# Side-chain swaps in a minibinder against NEURL4

The target was human Neuralized-like protein 4 (NEURL4).

Target sequence: TLEFLENHGKNILLSNGNRTATRVASYNQGIVVINQPLVPQLLVQVRIDFLNRQWTSSLVLGVITCAPERLNFPASACALKRAAWLLRGRGVFHNGLKICEKFGPNLDTCPEGTILGLRLDSSGGLHLHVNGVDQGVAVPDVPQPCHALVDLYGQCEQVTIVNP

Starting minibinder sequence: DELERKIEEIIYRAFELVEKGELEEALELIVEAIRLAVENKDKDLLVLAIYIIANIAQELGDPELLEKVLELAEEAYELTKDPEIKWLIEYLEKDL

Predicted starting complex, target first:
């Protein structure tokens, strides 16, 4: 069963059998990680449940390739030291380097109810799904094993893991 | 340790400045962070700082700076042997 890991940002409260993550303070410290690595047959999906529209930036979505159980998470996903591929706003980032200026929708504008999905294809390509629609390959060859990550940043205050 | 924590804080500050488009200020900070990471022999922070200065060079569009960043990355690879730096070098050379 897909769940968020116990190791998470310090402003996160897990509920609903660890399938719902809520940021209960501030605008950051909201990193959560899915408990199972991505494999080609697995689509990990989260629904945006609650947004605080007072912020301009919203959630970050992506993968990390280091073991997540022992990481000390930074205040935001964009400050992860390495081994991360992240979708933020309209861009794709690897370890802080913008490798694609525009991919898929702008995450900062996704409304409540949006279902965001990540999966690997058979070649190791990372796909983004938005409301069930494959947006294509964001990152062509992600090292495995990797884990899906969500940073409940800024606007994003709650997400829930949903079944495909 | 205390120095490692301070280096991390400089790096995170530089990253935030890049996001705001304050590229010259970010460059000043990240150059200092690289120097400190080398002195402190902090391989992980050096790798992160090299990635950030590469991003700054790309955003500035300055070919002389990008060449200097490649030189720094090659030196950092020799110090760390970290495959993430090798990936970065190949990435930058392909796009130039």
């Amino acid at each position: 069963t897909l769940e968020f890991l116990e190791n998470h940002g310090k402003n996160i409260l897990l509920s609903n059998g660890n399938r719902t993550a809520t940021r209960v303070a501030s605008y950051n410290q909201g990193i959560v990680v899915i408990n199972q690595p991505l494999v080609p047959q697995l689509l990990v999906q989260v629904r945006i449940d609650f947004l605080n529209r007072q912020w301009t930036s919203s959630l970050v979505l992506g993968v990390i390739t280091c073991a997540p159980e022992r990481l000390n998470f930074p205040a935001s996903a964009c400050a992860l030291k390495r081994a991360a591929w992240l979708l933020r706003g309209r861009g794709v980032f690897h370890n802080g380097l913008k490798i694609c200026e525009k991919f898929g929708p702008n995450l900062d504008t996704c409304p409540e109810g949006t279902i965001l999905g990540l999966r690997l294809d058979s070649s190791g390509g990372l796909h983004l799904h938005v409301n069930g629609v494959d947006q294509g390959v964001a990152v062509p060859d992600v090292p495995q094993p990797c884990h899906a990550l969500v940073d409940l940043y800024g606007q994003c205050e709650q997400v829930t893991i949903v079944n495909p | 340790d205390e120095l490692e924590r301070k280096i991390e804080e400089i790096i995170y500050r530089a990253f935030e400045l890049v996001e705001k488009g304050e590229l010259e200020e970010a460059l000043e900070l990240i150059v200092e962070a690289i120097r400190l990471a080398v002195e402190n022999k902090d391989k992980d922070l050096l790798v992160l700082a090299i990635y950030i200065i590469a991003n700054i060079a790309q955003e500035l569009g300055d070919p002389e700076l990008l060449e200097k960043v490649l030189e720094l990355a090659e030196e950092a690879y020799e110090l760390t042997k970290d495959p993430e730096i090798k990936w970065l070098i190949e990435y930058l050379e392909k796009d130039l």

Nothing was measured at the bench; all structures and effects on binding were computed predictions.

1. The binder swap L48W raised predicted affinity by a large margin and was kept. In helix 3, leucine had rested against target K81, whereas tryptophan reached both K81 and A79. Its broad ring probably covered more of the nonpolar surface offered by the alanine and the lysine stem. Elsewhere, binder I52 met target G96, binder N55 gained a hydrogen bond to the target K98 backbone, and binder E84 formed a salt bridge with target R82.

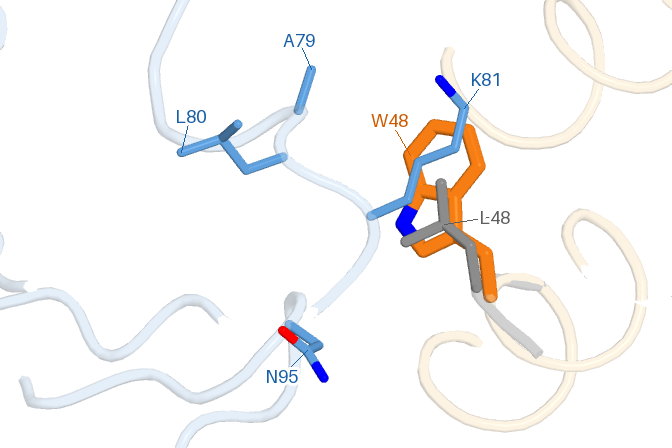
Binder L48W beside target A79, L80, K81 and N95, with the old side chain gray, the new one orange and target residues blue. Each close-up shows one of several predicted models, with close polar atoms joined by dashes; the text counts only contacts that most of the models share.

2. In predicted binding, the variant with E19W, W48D and I52T fell far below the best design so far and was discarded. It could not be placed reliably on the target, so its contacts were unknown. The swaps removed the helix 1 acid that paired with target R88, put a charge where the ring had covered target A79 and K81, and shortened the side chain against target G96. Any of these could have contributed.

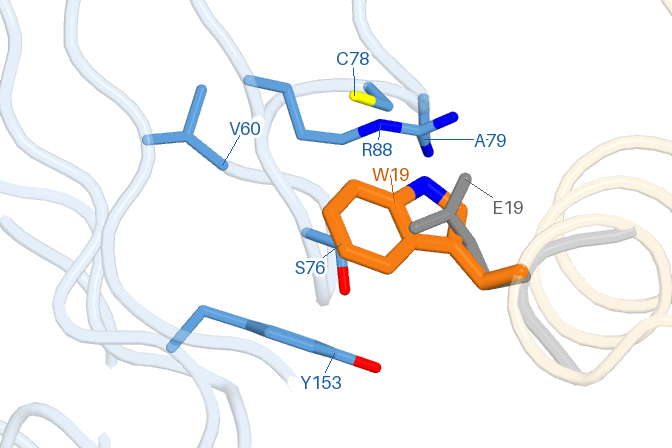
Binder E19W, with the old binder overlaid on the new pose and target S76, C78, A79 and R88 among the residues drawn.

3. Computed against the best design so far, E19D with W48Y left binding about level, and neither was adopted. The shorter acid still paired with target R88. Tyrosine held target K81 but not A79, while binder F15 gained target F93 and G96. Binder E8 lost its packing against target K81, and binder E84 its bridge to target R82. The gains and losses may have cancelled.

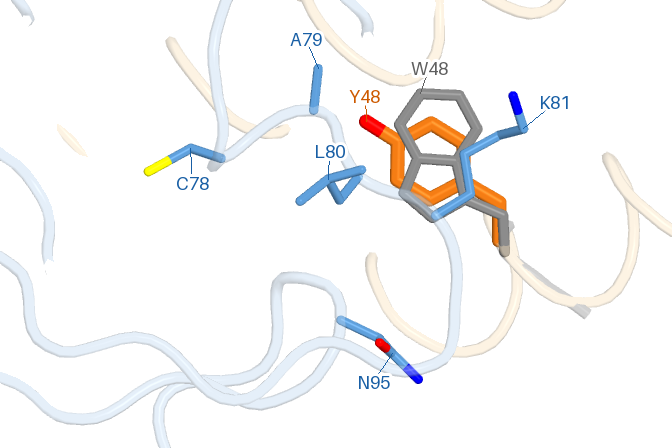
Binder W48Y near target C78, A79, L80, K81 and N95.

4. Carrying F15L, E19D and K43E, the modelled complex appeared about as stable as that of the best design so far, which stayed in place. In helix 1, leucine only grazed target C78, where phenylalanine had packed, and D19 kept the bridge to target R88. Binder position 43 made no lasting contact with either charge. Binder I52 left target G96 and binder E84 lost its bridge to target R82, losses that seemed tolerable in this combination.

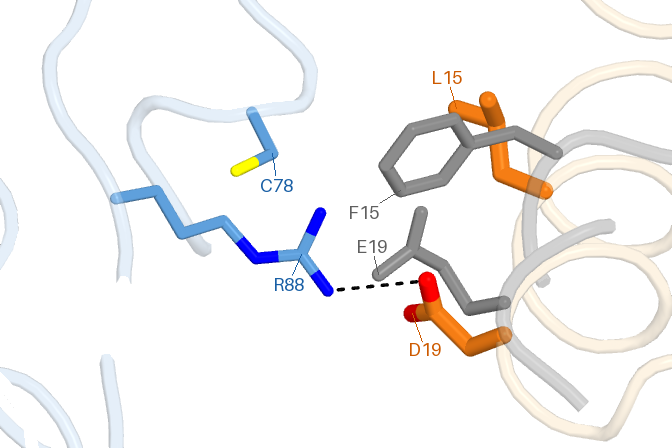
Binder E19D and F15L with target C78 and R88.

5. According to the predictions, E19Y, I52M and E84D together compromised binding severely, and they were dropped. No dependable pose emerged. Binder E84, in helix 5, had bridged to target R82 and hydrogen-bonded to target H94, N95 and the A83 backbone, a network that a shorter acid might not span. However, the acid facing target R88 and the residue against target G96 had changed too, so no single swap could be blamed.

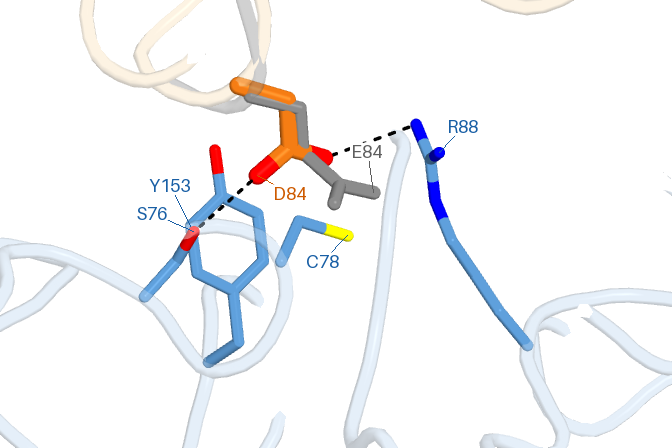
Binder E84D, with the old binder overlaid on the new pose and target S76, C78, R88 and Y153 drawn.

6. Once the binder acquired V18M, K20Y and N55M, the complex was predicted to be more stable, and all three were carried forward. Positions 18 and 20, in helix 1, had no steady contact before or after. In helix 3, methionine gave up asparagine's hydrogen bonds to the target G96 and K98 backbone and lay against G96 and L97. Binder Q58 gained target L97, binder W87 gained target I99, and binder Y91 bonded to the target K98 backbone. Meanwhile binder E8, Y12 and F15 lost their packing on target K81, A79 and C78. Contact thus seemed to shift toward the target's L97–I99 strand, though no swap was isolated as the cause.

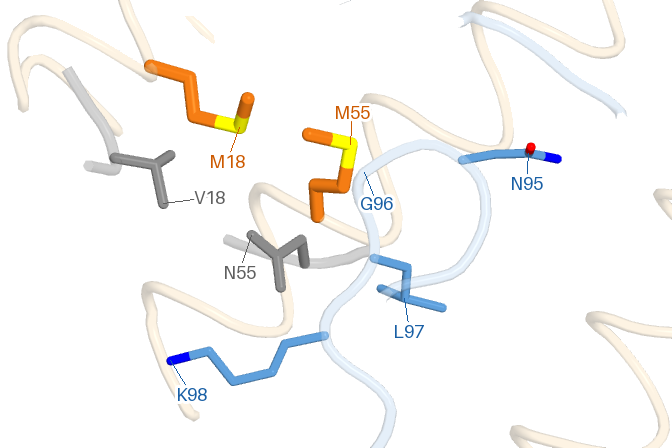
Binder N55M and V18M with target N95, G96, L97 and K98.

7. The swaps L3K, E19D and M55N lowered predicted affinity sharply and were not kept. Binder position 3 stayed off the interface, D19 paired with target R88, and N55 recovered its bonds to the target G96 and K98 backbone. Helix 1 also regained its packing. Against this, binder Q58 came away from target L97 and binder E84 stopped packing against target R82. These contacts did not explain so large a fall.

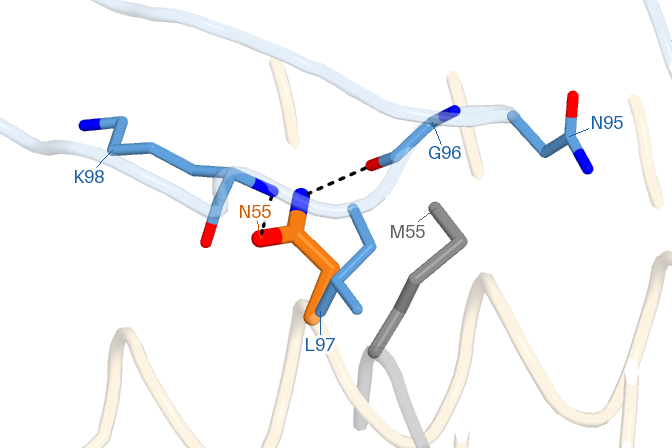
Binder M55N beside target N95, G96, L97 and K98.

8. With M55N alone, modelled binding greatly underperformed the best design so far, so methionine stayed. Asparagine bonded to the target G96 backbone and touched L97. Binder Q58, E84 and W87 lost their packing on target L97, R82 and I99, respectively. The gains, including salt bridges from binder E19 and E59 to target R88 and K98, evidently did not compensate. In this background methionine was preferred, perhaps because it supported nonpolar packing along the target strand.

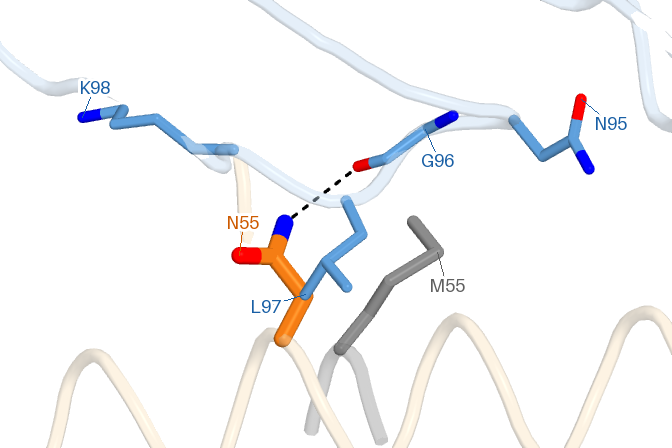
Binder M55N with the target segment from N95 to K98.

9. The computed outcome of E19D with T80D was strongly negative for binding, and the pair was set aside. Neither position had held a steady contact in the best design so far. Binder D19 now merely brushed target Y153, without bridging to R88, and D80 in helix 4 stayed clear of the target. Binder Y51 exchanged target H94 for L97, binder Q58 lost target L97, and binder W87 lost target W85, although helix 1 gained packing. This suggested a less favorable seating of the whole binder.

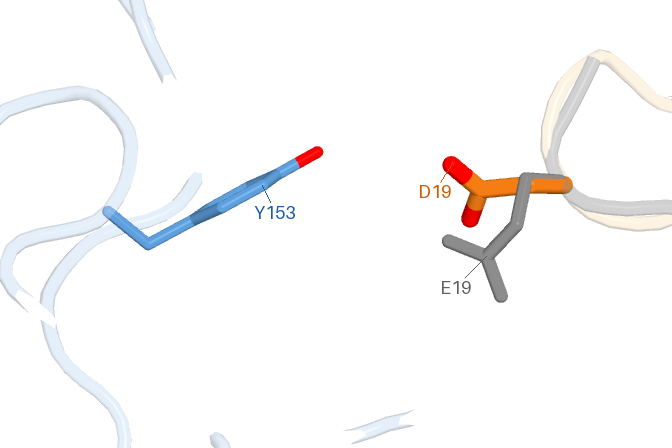
Binder E19D and target Y153, with the old binder overlaid on the new pose.

10. Carrying E84Y, the modelled complex appeared far less stable than that of the best design so far, and glutamate was retained. The variant's placement was too uncertain to read contacts from. Glutamate had lain against target R82 and hydrogen-bonded to target H94, N95 and the A83 backbone. Since this swap came alone, it implied that a bulky, uncharged ring could not stand in for the acid at this polar site.

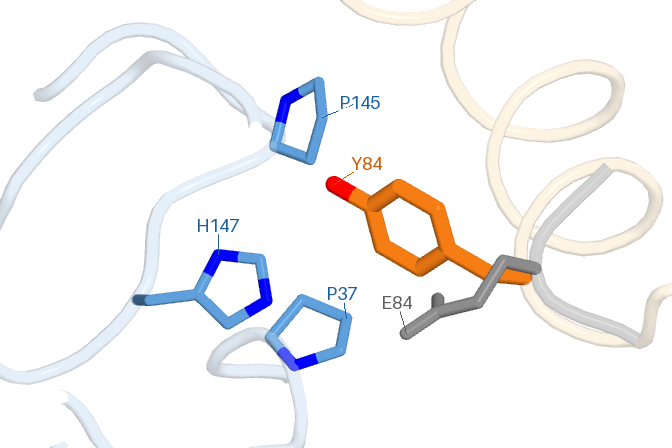
Binder E84Y, with the old binder overlaid on the new pose and target P37, P145 and H147 drawn.

11. In the predictions, M18V, E19D and M55N together appeared to boost binding, giving a new best design so far. Binder V18 had no steady contact, D19 bridged to target R88, and N55 bonded to the target G96 and K98 backbone. Binder Y12 settled against target C78 and A79, and binder F15 against C78, while the strand contacts gained in round 6 were lost. The same M55N had accompanied large losses in rounds 7 and 8, so its effect apparently depended on the surrounding sequence. This design differed from the round 7 variant only at positions 3 and 18, both off the interface, and the contacts left that gap unexplained.

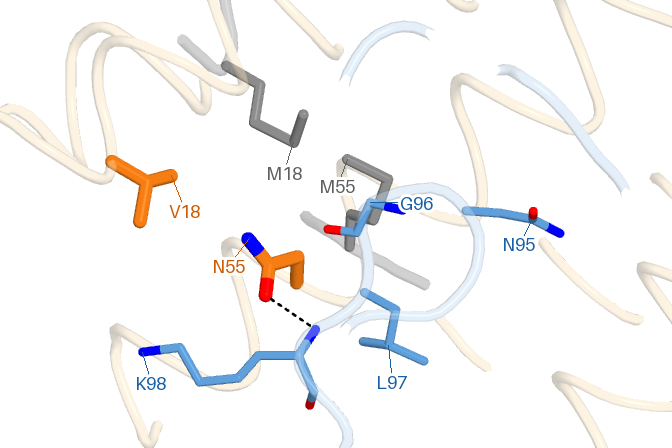
Binder M55N and M18V with target N95, G96, L97 and K98.

12. With I52Y, D82Q and Y91E in the binder, the complex was expected to be much less stable, and the swaps were rejected. No trustworthy arrangement of the chains was found. Tyrosine may have crowded target G96, where isoleucine had fitted. Glutamine removed the loop charge that had paired with target R82, and glutamate replaced a ring that had covered the nonpolar target L97 and I99. Their separate costs could not be told apart.

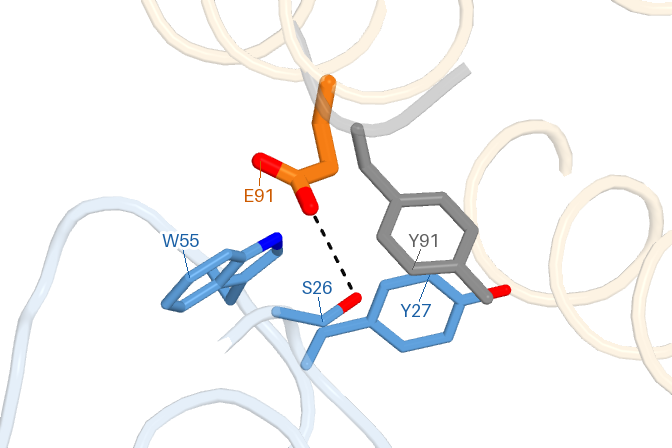
Binder Y91E, with the old binder overlaid on the new pose and target S26, Y27 and W55 drawn.

13. Together, Y20K, K43E and E84D lowered predicted affinity greatly and were not adopted. Binder positions 20 and 43 remained without steady partners. Binder D84 packed and formed a salt bridge with target R82, but lacked glutamate's hydrogen bonds to target A83, H94 and N95. Being one methylene shorter, it probably supplied the charge without the reach.

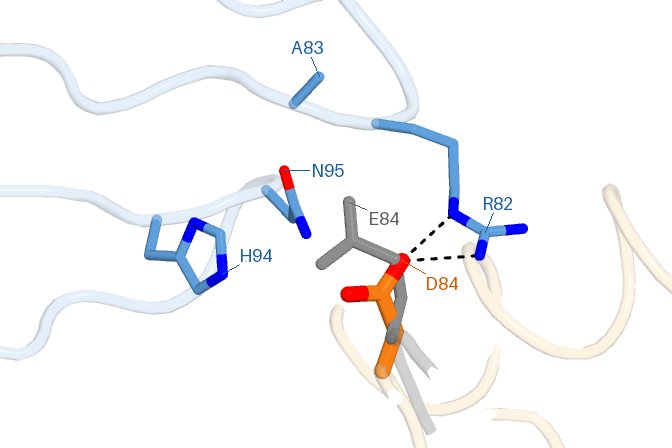
Binder E84D with target R82, A83, H94 and N95.

14. The variant with Y20K, K43E and T80D slightly outperformed the best design so far in predicted binding and was kept. None of these residues touched the target steadily, and binder N55 lost its packing against target G96, so the contacts did not explain the gain. Added negative charge might have suited this basic target surface, although T80D had also been part of the large loss in round 9. Because round 13 shared Y20K and K43E, this result pointed to E84D as the likely cause of the loss there.

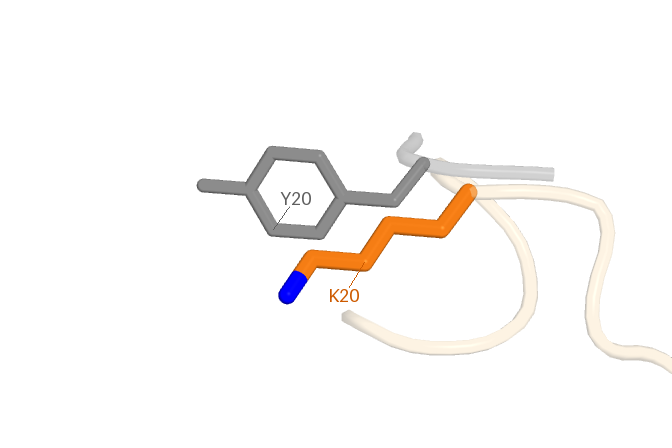
Binder Y20K, with no target residue close enough to be drawn.

The best design overall came from round 14. It differed from the start by E19D, K43E, L48W and T80D, and was predicted to bind far better, with a confidently modelled interface.

Final sequence: DELERKIEEIIYRAFELVDKGELEEALELIVEAIRLAVENKDEDLLVWAIYIIANIAQELGDPELLEKVLELAEEAYELDKDPEIKWLIEYLEKDL

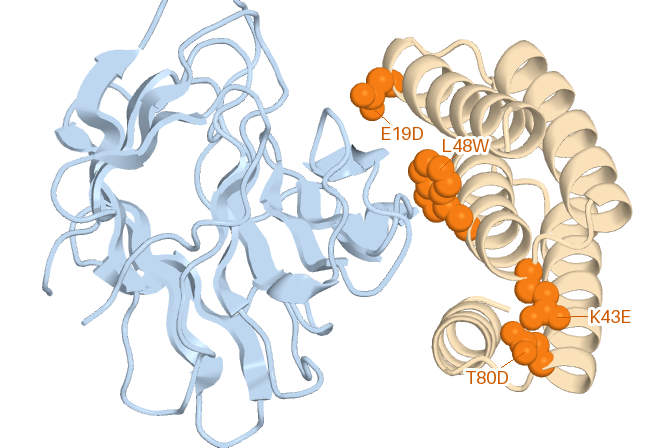
The whole final complex, with the target pale blue, the binder pale orange and side chains that differ from the start as orange spheres.

The predictions favored, most clearly, a large aromatic at binder position 48, with tryptophan covering target A79 and K81, and a glutamate at binder position 84, long enough to hydrogen-bond to target A83, H94 and N95. Around these, the best design placed Y12 and F15 over target C78, I52 against target G96, Y51 and W87 against target H94, and Y91 over target L97 and I99, though none was tested alone. Binder acids met the target's basic residues: E8 with K81, D19 with R88, D44 and D82 with R82, and E59 with K98. Binder position 55 could use either asparagine for backbone hydrogen bonds or methionine for packing, depending on the rest of the sequence.

The predictions disfavored tyrosine, and probably aspartate, at binder position 84. On the weaker evidence of combined swaps, they also argued against acids at 48 or 91, aromatics at 19, replacing I52 and neutralizing D82.